The surface this nanobody covers on its target, an ABM domain-containing protein from Rhodobacterales, combines strands from both ends of the chain with a neighbouring helical stretch and loops. It offers exposed backbone for hydrogen bonds alongside greasy side chains.

The target sequence is: MAQMMNCIKFKPKAGSHDALYKAIAIYLRDYPLPETVRLSAHDIGDGEHALIGFWGDLEDLADVLSNRIDNRFSDVIKPFVTPYPSGDEFQSFSGPGIDYNAFLESDD

The starting nanobody is: QVQLQESGGGLVQPGGSLRLSCAASGDISRLEILGWYRQSPGKQRELVATIFRSGYEYHVYSVKGRFTISRENAKNAWYLQMNSLKPEDTGVYYCHAYKSIFTHSWGQGTQVTVSS

Predicted structure:
Amino acid sequence: MAQMMNCIKFKPKAGSHDALYKAIAIYLRDYPLPETVRLSAHDIGDGEHALIGFWGDLEDLADVLSNRIDNRFSDVIKPFVTPYPSGDEFQSFSGPGIDYNAFLESDD
Amino acid sequence: QVQLQESGGGLVQPGGSLRLSCAASGDISRLEILGWYRQSPGKQRELVATIFRSGYEYHVYSVKGRFTISRENAKNAWYLQMNSLKPEDTGVYYCHAYKSIFTHSWGQGTQVTVSS
Repeated sequence: MAQMMNCIKFKPKAGSHDALYKAIAIYLRDYPLPETVRLSAHDIGDGEHALIGFWGDLEDLADVLSNRIDNRFSDVIKPFVTPYPSGDEFQSFSGPGIDYNAFLESDD
Repeated sequence: QVQLQESGGGLVQPGGSLRLSCAASGDISRLEILGWYRQSPGKQRELVATIFRSGYEYHVYSVKGRFTISRENAKNAWYLQMNSLKPEDTGVYYCHAYKSIFTHSWGQGTQVTVSS
């Protein structure tokens, strides 16, 4: 089954690093994800950071979404980030995994 | 957050067809996943089908080959074509818009009943 990925990008304000990540840590403590999901935060350059996580398959993600009604992440980070030109406090990317090793079995 | 409204539900005989529509109050082109879920009486809401911004589609095994998800970004809408309907497909169908694990929206639901 294809593993799901979700990546959230944002632009921390100068001087806000510690306060931003304290707010994120409190949010994730109060609205925890399943123990099978590990999020990690990364400096990805050019003033951007990323919060990335891997899920099981789509049905695992769907179960989490069916029981999760919180939509406050933007509000949590808003004081500590510069919004994108769209007005969004963060951008997001999601997708199923691709097993590139399966193409070694594709004998053409 | 976008607001979502389903339409197209109803009563249909086994083997029949229905087309569900989800209308969004705003631009859907930047949403990562558009979906359809269903809930049978006394059960939890379950995934039926999704379409990603990339165009990747997923249908759960029980509906694969019978249901088809599609989208029209210009109309801020997506659809579920349901063919070869079975009594076990009966339930309330919800559309779902996903931007991220922290930001997603549900419709109000539309009843689909498959019975003779």

Numbering is sequential along each chain rather than following an antibody scheme. Every effect reported here rests on a computer model's assessment of the interface, so structures and outcomes alike are computed, not measured. All substitutions are in the nanobody, and each variant is compared with the template, the best design up to that point.

Ile33Met, in CDR1, is expected to help. Isoleucine only grazes the target's Met4 and Leu61, whereas methionine rests on its Leu58, and the nanobody's Tyr98 gains a hydrogen bond to target Asn6. A longer, flexible side chain probably reaches this greasy patch more easily. Met33 enters the template.

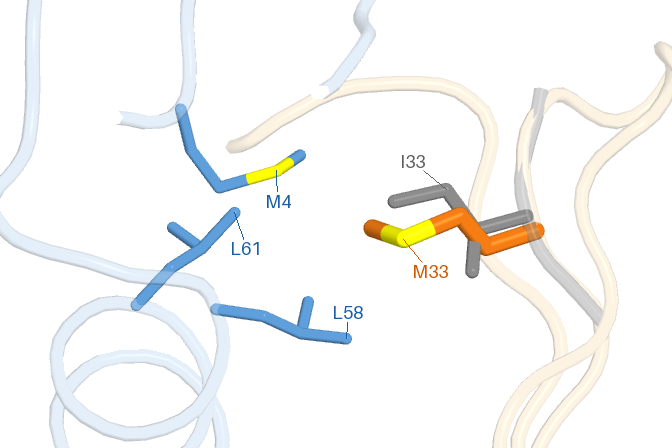
Ile33Met near target Met4, Leu58 and Leu61, with the old side chain gray, the new one orange and target residues blue. Throughout, dashed lines are the polar contacts of just the one model drawn; the discussion ignores those that don't recur across predictions.

Tyr58Arg in CDR2, with Ile101Leu and Phe102His in CDR3, ranks lower. Arginine loses the tyrosine's hydrogen bond to target Glu59, despite its complementary charge. Leucine lets go of target Leu65, and histidine trades target Tyr27 and Leu28 for Phe90. Any of these could be responsible.

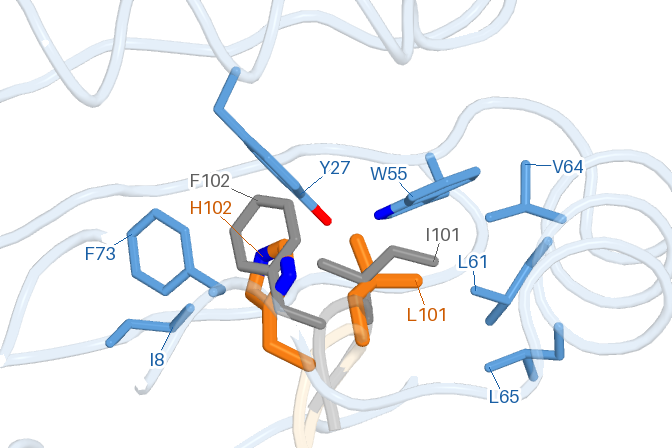
Phe102His and Ile101Leu among target Ile8, Tyr27, Trp55, Leu65 and Phe73.

With Thr50Asp in CDR2 and Lys99Arg in CDR3, the ranking is essentially unchanged, and the template stays. Aspartate gives up threonine's contact with target Leu58. Arginine preserves lysine's salt bridge to target Asp88 and backbone hydrogen bond to Ser92, as suits an exchange of positive side chains.

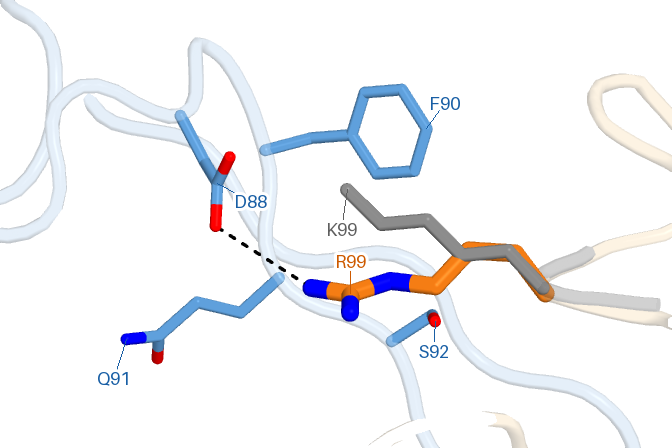
Lys99Arg beside target Asp88, Phe90 and Ser92.

Met33Val, together with His96Phe and Lys99Val in CDR3, comes out far behind in the prediction. The template's residues touch target Leu58, Leu65 and Asp88 respectively, and valine cannot form lysine's salt bridge. No reliable binding arrangement emerges, however, so the cause is uncertain.

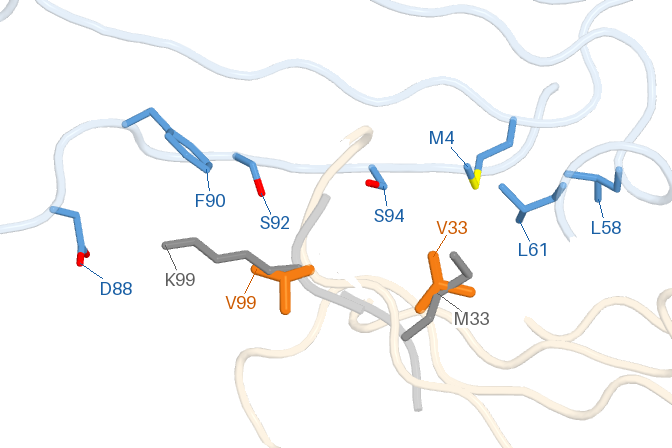
Lys99Val and Met33Val with target Met4, Leu58, Asp88 and Ser92.

The CDR3 pair Tyr98His and Phe102Met is expected to hurt. Histidine still meets target Leu65 but loses the hydrogen bond to Asn6. Methionine leaves target Tyr27 and Leu28 for Ser74, Ile77 and Phe90. It touches more residues, but may fill the space less well than a flat ring.

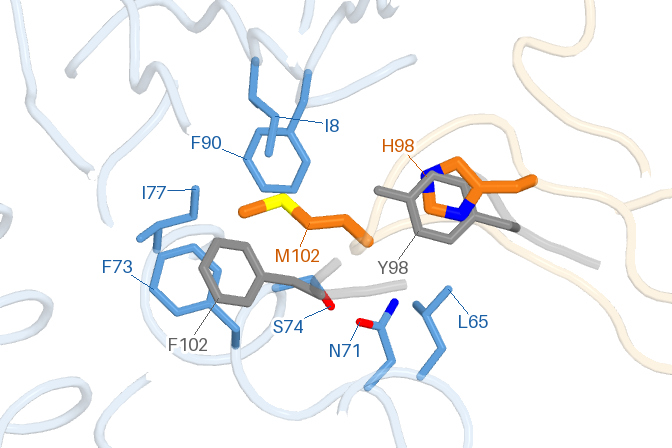
Phe102Met and Tyr98His near target Ile8, Leu65, Phe73 and Phe90.

Ser100Asn and Phe102Tyr, both in CDR3, come out ahead in the prediction. Serine hardly reaches the target, while the longer asparagine lies against its Phe90 and hydrogen-bonds to Ser92. Tyrosine keeps the ring contacts with target Ile8, Tyr27 and Phe73. The new bond is a plausible reason, though neither change is isolated, and both join the template.

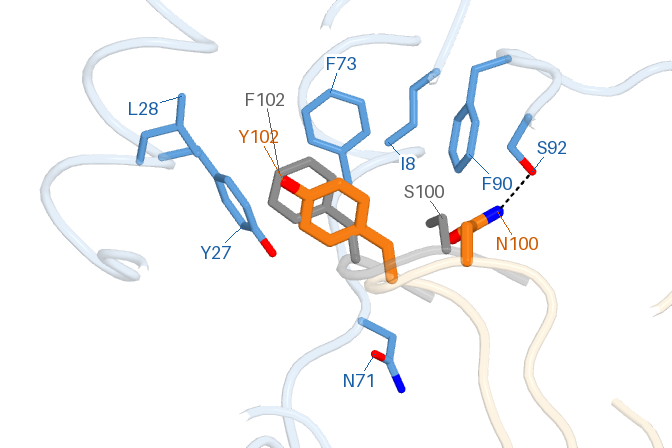
Phe102Tyr and Ser100Asn with target Ile8, Tyr27, Phe73, Phe90 and Ser92.

Combining Lys99Arg with His104Arg in CDR3 ranks far lower. The model cannot place this nanobody with confidence. In the template, Lys99 now only brushes target Ser92, while His104 rests on target Leu65. Since Arg99 was tolerated earlier, suspicion falls on putting a long, charged side chain against that leucine.

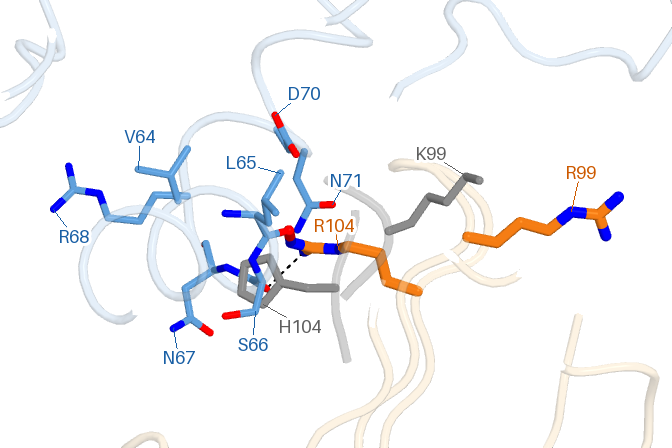
His104Arg and Lys99Arg, with target Leu65, Arg68 and Asn71.

Met33Ile, Tyr102Phe and the CDR3 substitution Thr103Gly are expected to hurt badly. Again there is no dependable complex to inspect. Met33, which touches target Met4 in this template, reverts to the less favored isoleucine. Thr103 has little target contact, but glycine might loosen the loop that presents residue 102.

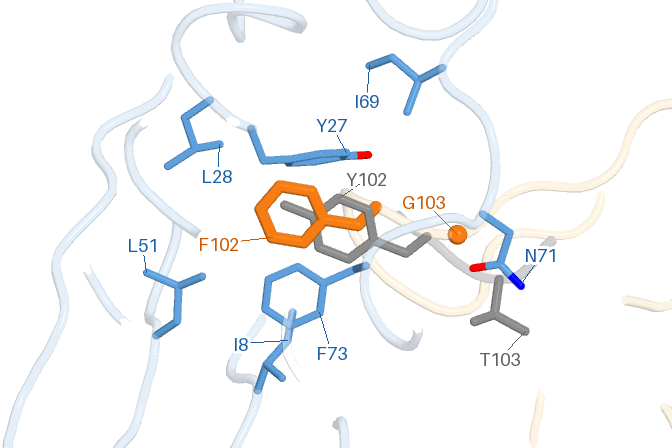
Tyr102Phe and Thr103Gly near target Ile8, Tyr27, Asn71 and Phe73.

Thr50Ser with Tyr98Ala falls far behind in the prediction. Thr50 has little contact to lose. Tyr98, however, spans target Met4, Leu61 and Leu65 and hydrogen-bonds to Asn6, whereas alanine merely skims Leu65. The nanobody shifts on the target, probably because a central ring has gone.

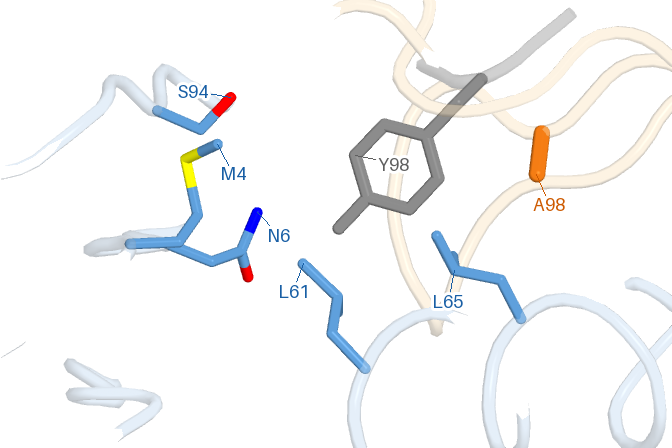
Tyr98Ala facing target Met4, Asn6, Leu61 and Leu65.

Phe52Leu in CDR2, with Tyr102Asn and His104Met, ranks lower. Phenylalanine covers target Met4, Leu58, Gly95 and Pro96, of which leucine keeps only Leu58. Asparagine leaves the target's Ile8, Tyr27 and Phe73 for Phe90 and a hydrogen bond to Glu89, and methionine scarcely meets Leu65. The nanobody moves, and the new bond apparently cannot replace the lost packing.

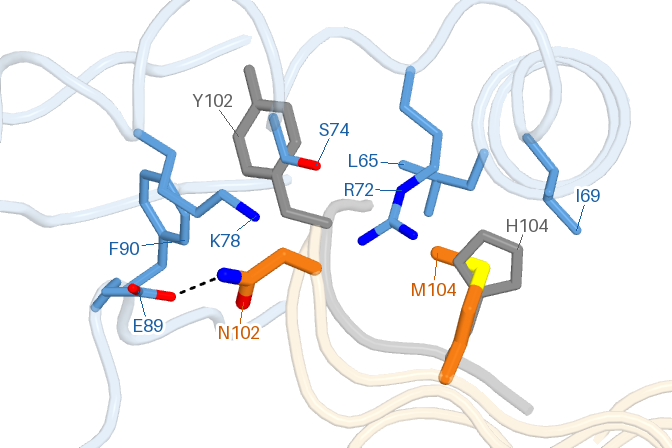
Tyr102Asn and His104Met near target Leu65, Glu89 and Phe90, with the old binder laid onto the new pose.

Glu32Gln, in CDR1, makes no real difference to the ranking and is not kept. Glutamine gains a hydrogen bond to the backbone of target Ser94 but releases Phe93, and CDR2 loses contacts with target Met4, Gly95 and Pro96. Gains and losses may cancel, and the negative charge seems dispensable.

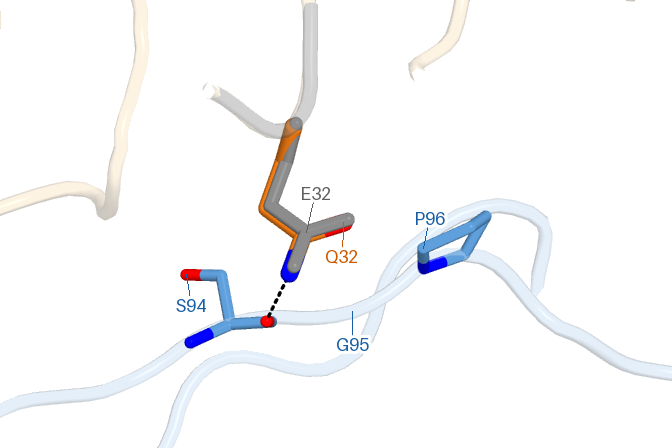
Glu32Gln beside target Ser94, Gly95 and Pro96, with the old binder laid onto the new pose.

For Phe52Tyr with His96Tyr, the ranking is far lower. The prediction finds no convincing fit. The original rings lie against the target's Leu58 and Pro96 region and its Leu65, respectively. Extra bulk or a buried hydroxyl could be unwelcome at either site.

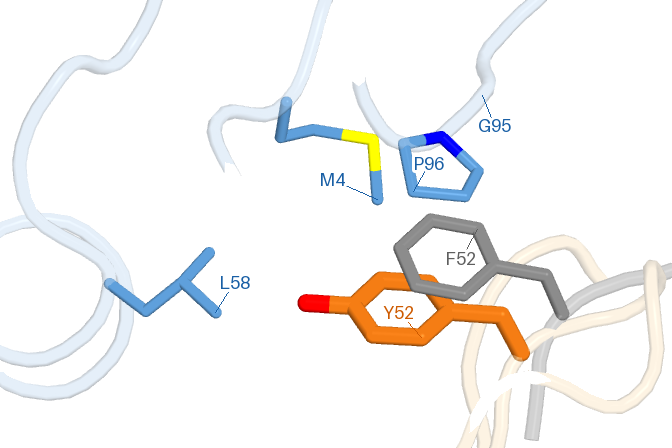
Phe52Tyr with target Met4, Leu58, Gly95 and Pro96.

Glu32Phe is expected to hurt. The ring touches target Ser94 but not Phe93, and the nanobody's Met33 and Tyr98 both lose target Met4. Given that glutamine is tolerated, this strand edge seems to suit a flexible polar side chain better than a bulky hydrophobic one.

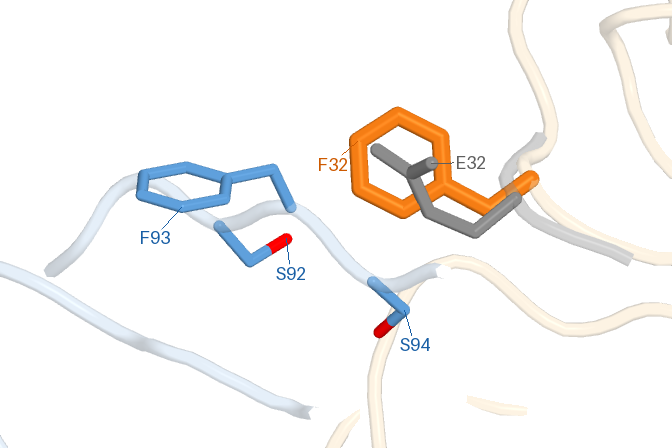
Glu32Phe against target Ser92, Phe93 and Ser94.

Together, Glu32Gln, Tyr98Phe and Lys99Arg rank higher. Gln32 again bonds to the backbone of target Ser94. Phe98 gives up target Asn6 and Leu61 but keeps Met4 and Leu65 and adds Ser94, while Arg99 makes little contact. The nanobody's Asn100 now bonds to the backbone of target Ser92 and meets Phe93. Removing the hydroxyl may let CDR3 settle along this strand, but no substitution can take sole credit. All three pass into the template.

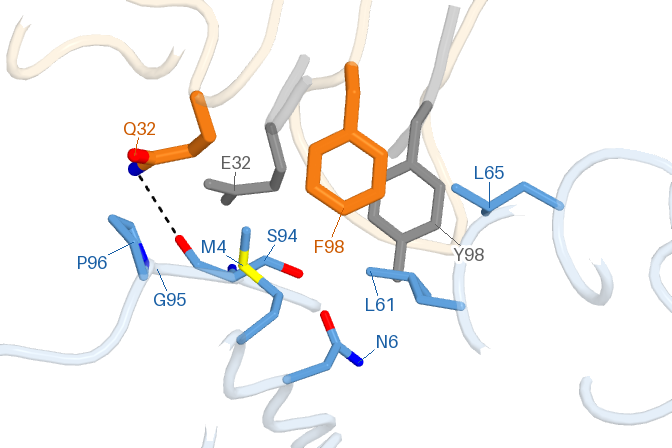
Tyr98Phe and Glu32Gln with target Met4, Asn6, Leu65 and Ser94.

Phe98Tyr, Ile101Val and Tyr102Asn are expected to hurt severely. Tyr98 retains only target Leu65. Ile101 lies on target Asn6 and Leu65 and makes a backbone hydrogen bond to Ser94, but the shorter valine is left with glancing contacts. Asn102 keeps target Phe90 and loses Ile8, so packing thins along the loop.

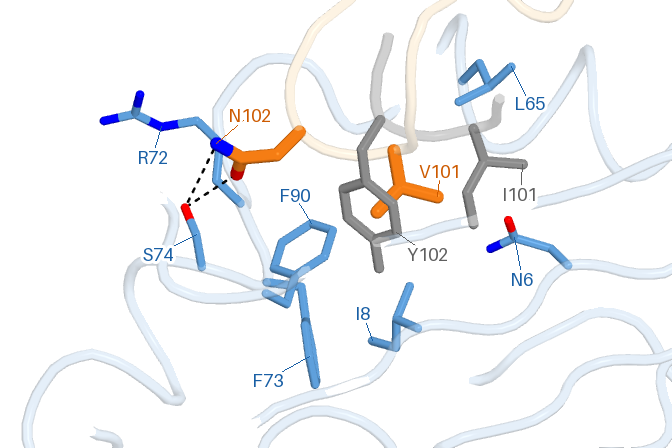
Tyr102Asn and Ile101Val near target Asn6, Ile8, Leu65 and Phe90.

Tyr102Phe alone ranks about level with the template, which is retained. Both rings sit on target Ile8 and Phe90, so the hydroxyl appears unimportant. This also hints that Asn100 drove the earlier gain it shared with Tyr102.

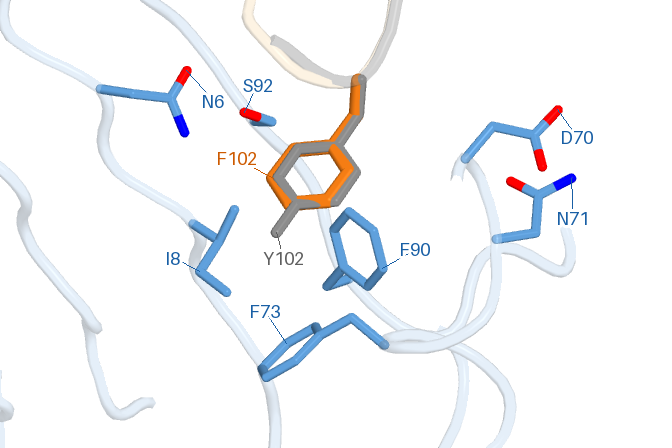
Tyr102Phe with target Ile8, Phe73 and Phe90.

Asn100Met, Tyr102Glu and His104Tyr come out far behind in the prediction. No trustworthy pose results, leaving only chemical inference. Methionine cannot reproduce asparagine's bond to target Ser92, glutamate brings charge to a site lined by target Ile8 and Phe90, and tyrosine adds bulk near target Leu65.

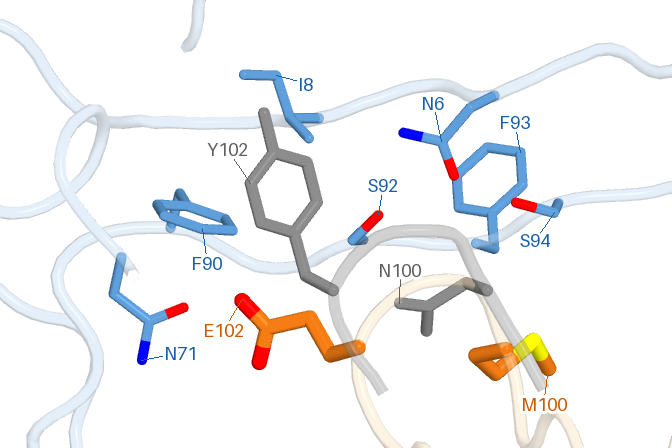
Tyr102Glu and Asn100Met near target Ile8, Phe90 and Ser92, with the variant laid onto the earlier design's pose.

Arg99Tyr with Asn100His ranks lower. Tyrosine makes new hydrogen bonds with target Ser92, but histidine loses asparagine's bond there and turns from Phe93 and Ser94 toward Ile8 and Phe90. The nanobody's Phe98 and Ile101 also shed contacts, suggesting a less well seated loop.

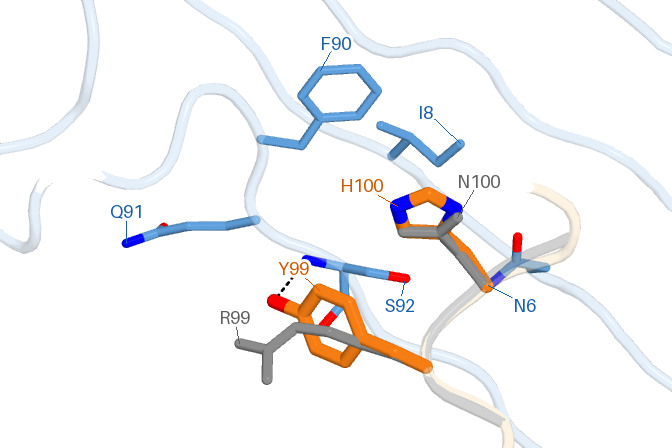
Asn100His and Arg99Tyr near target Ile8, Phe90 and Ser92, with the old binder laid onto the new pose.

Phe52His and Tyr102Leu are expected to hurt greatly. Histidine exchanges packing on target Leu58 and Pro96 for a hydrogen bond to the Ser94 backbone. Leucine leaves target Phe90 and lies among Ile8, Leu28, Leu39 and Phe73. The whole nanobody shifts and its Phe98 loses target Met4, so the new contacts may come at the expense of the overall fit.

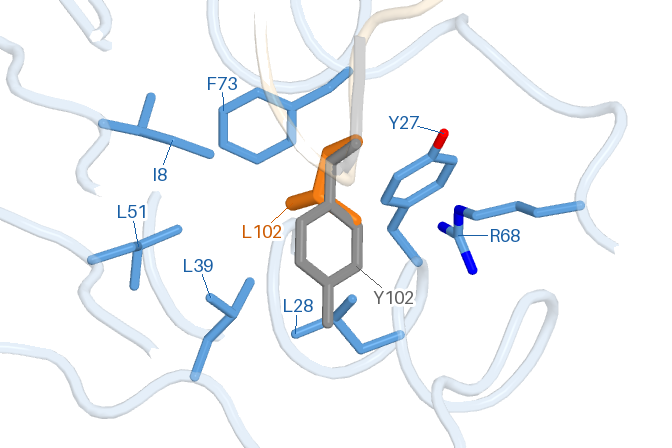
Tyr102Leu among target Ile8, Leu28, Leu39 and Phe73, with the old binder laid onto the new pose.

The best design overall carries Glu32Gln, Ile33Met, Tyr98Phe, Lys99Arg, Ser100Asn and Phe102Tyr. It ranks far higher than the start, although its predicted interface is only moderately confident.

Its sequence is: QVQLQESGGGLVQPGGSLRLSCAASGDISRLQMLGWYRQSPGKQRELVATIFRSGYEYHVYSVKGRFTISRENAKNAWYLQMNSLKPEDTGVYYCHAFRNIYTHSWGQGTQVTVSS

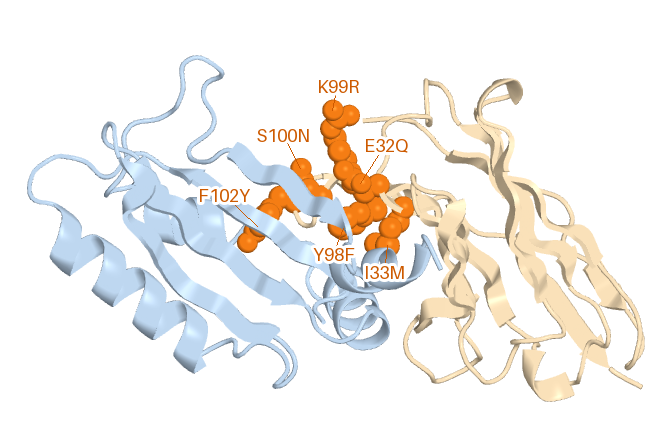
The final complex, with the target pale blue, the binder pale orange and side chains that differ from the start as orange spheres.

For this target, the predictions favor hydrophobic cover beside a hydrogen-bonded strand edge. The cover comes from the nanobody's Met33 on target Met4, Phe52 on Leu58 and Pro96, Phe98 on Met4 and Leu65, Ile101 on Asn6 and Leu65, and tyrosine or phenylalanine at 102 on Ile8 and Phe90. Along the strand, they favor asparagine at 100 and a flexible polar residue at 32, here bonding to the backbone of target Ser92 and Ser94. The nanobody's Tyr58, bonded to target Glu59, its His104 on target Leu65, and its framework contacts with target Ala62 and Ser66 complete the interface.

The predictions disfavor phenylalanine at 32, shrinking the ring at 98, anything tried at 102 other than tyrosine or phenylalanine, and replacing Phe52, His96 or His104. Apart from the first, these cautions come from combined substitutions and are correspondingly less certain.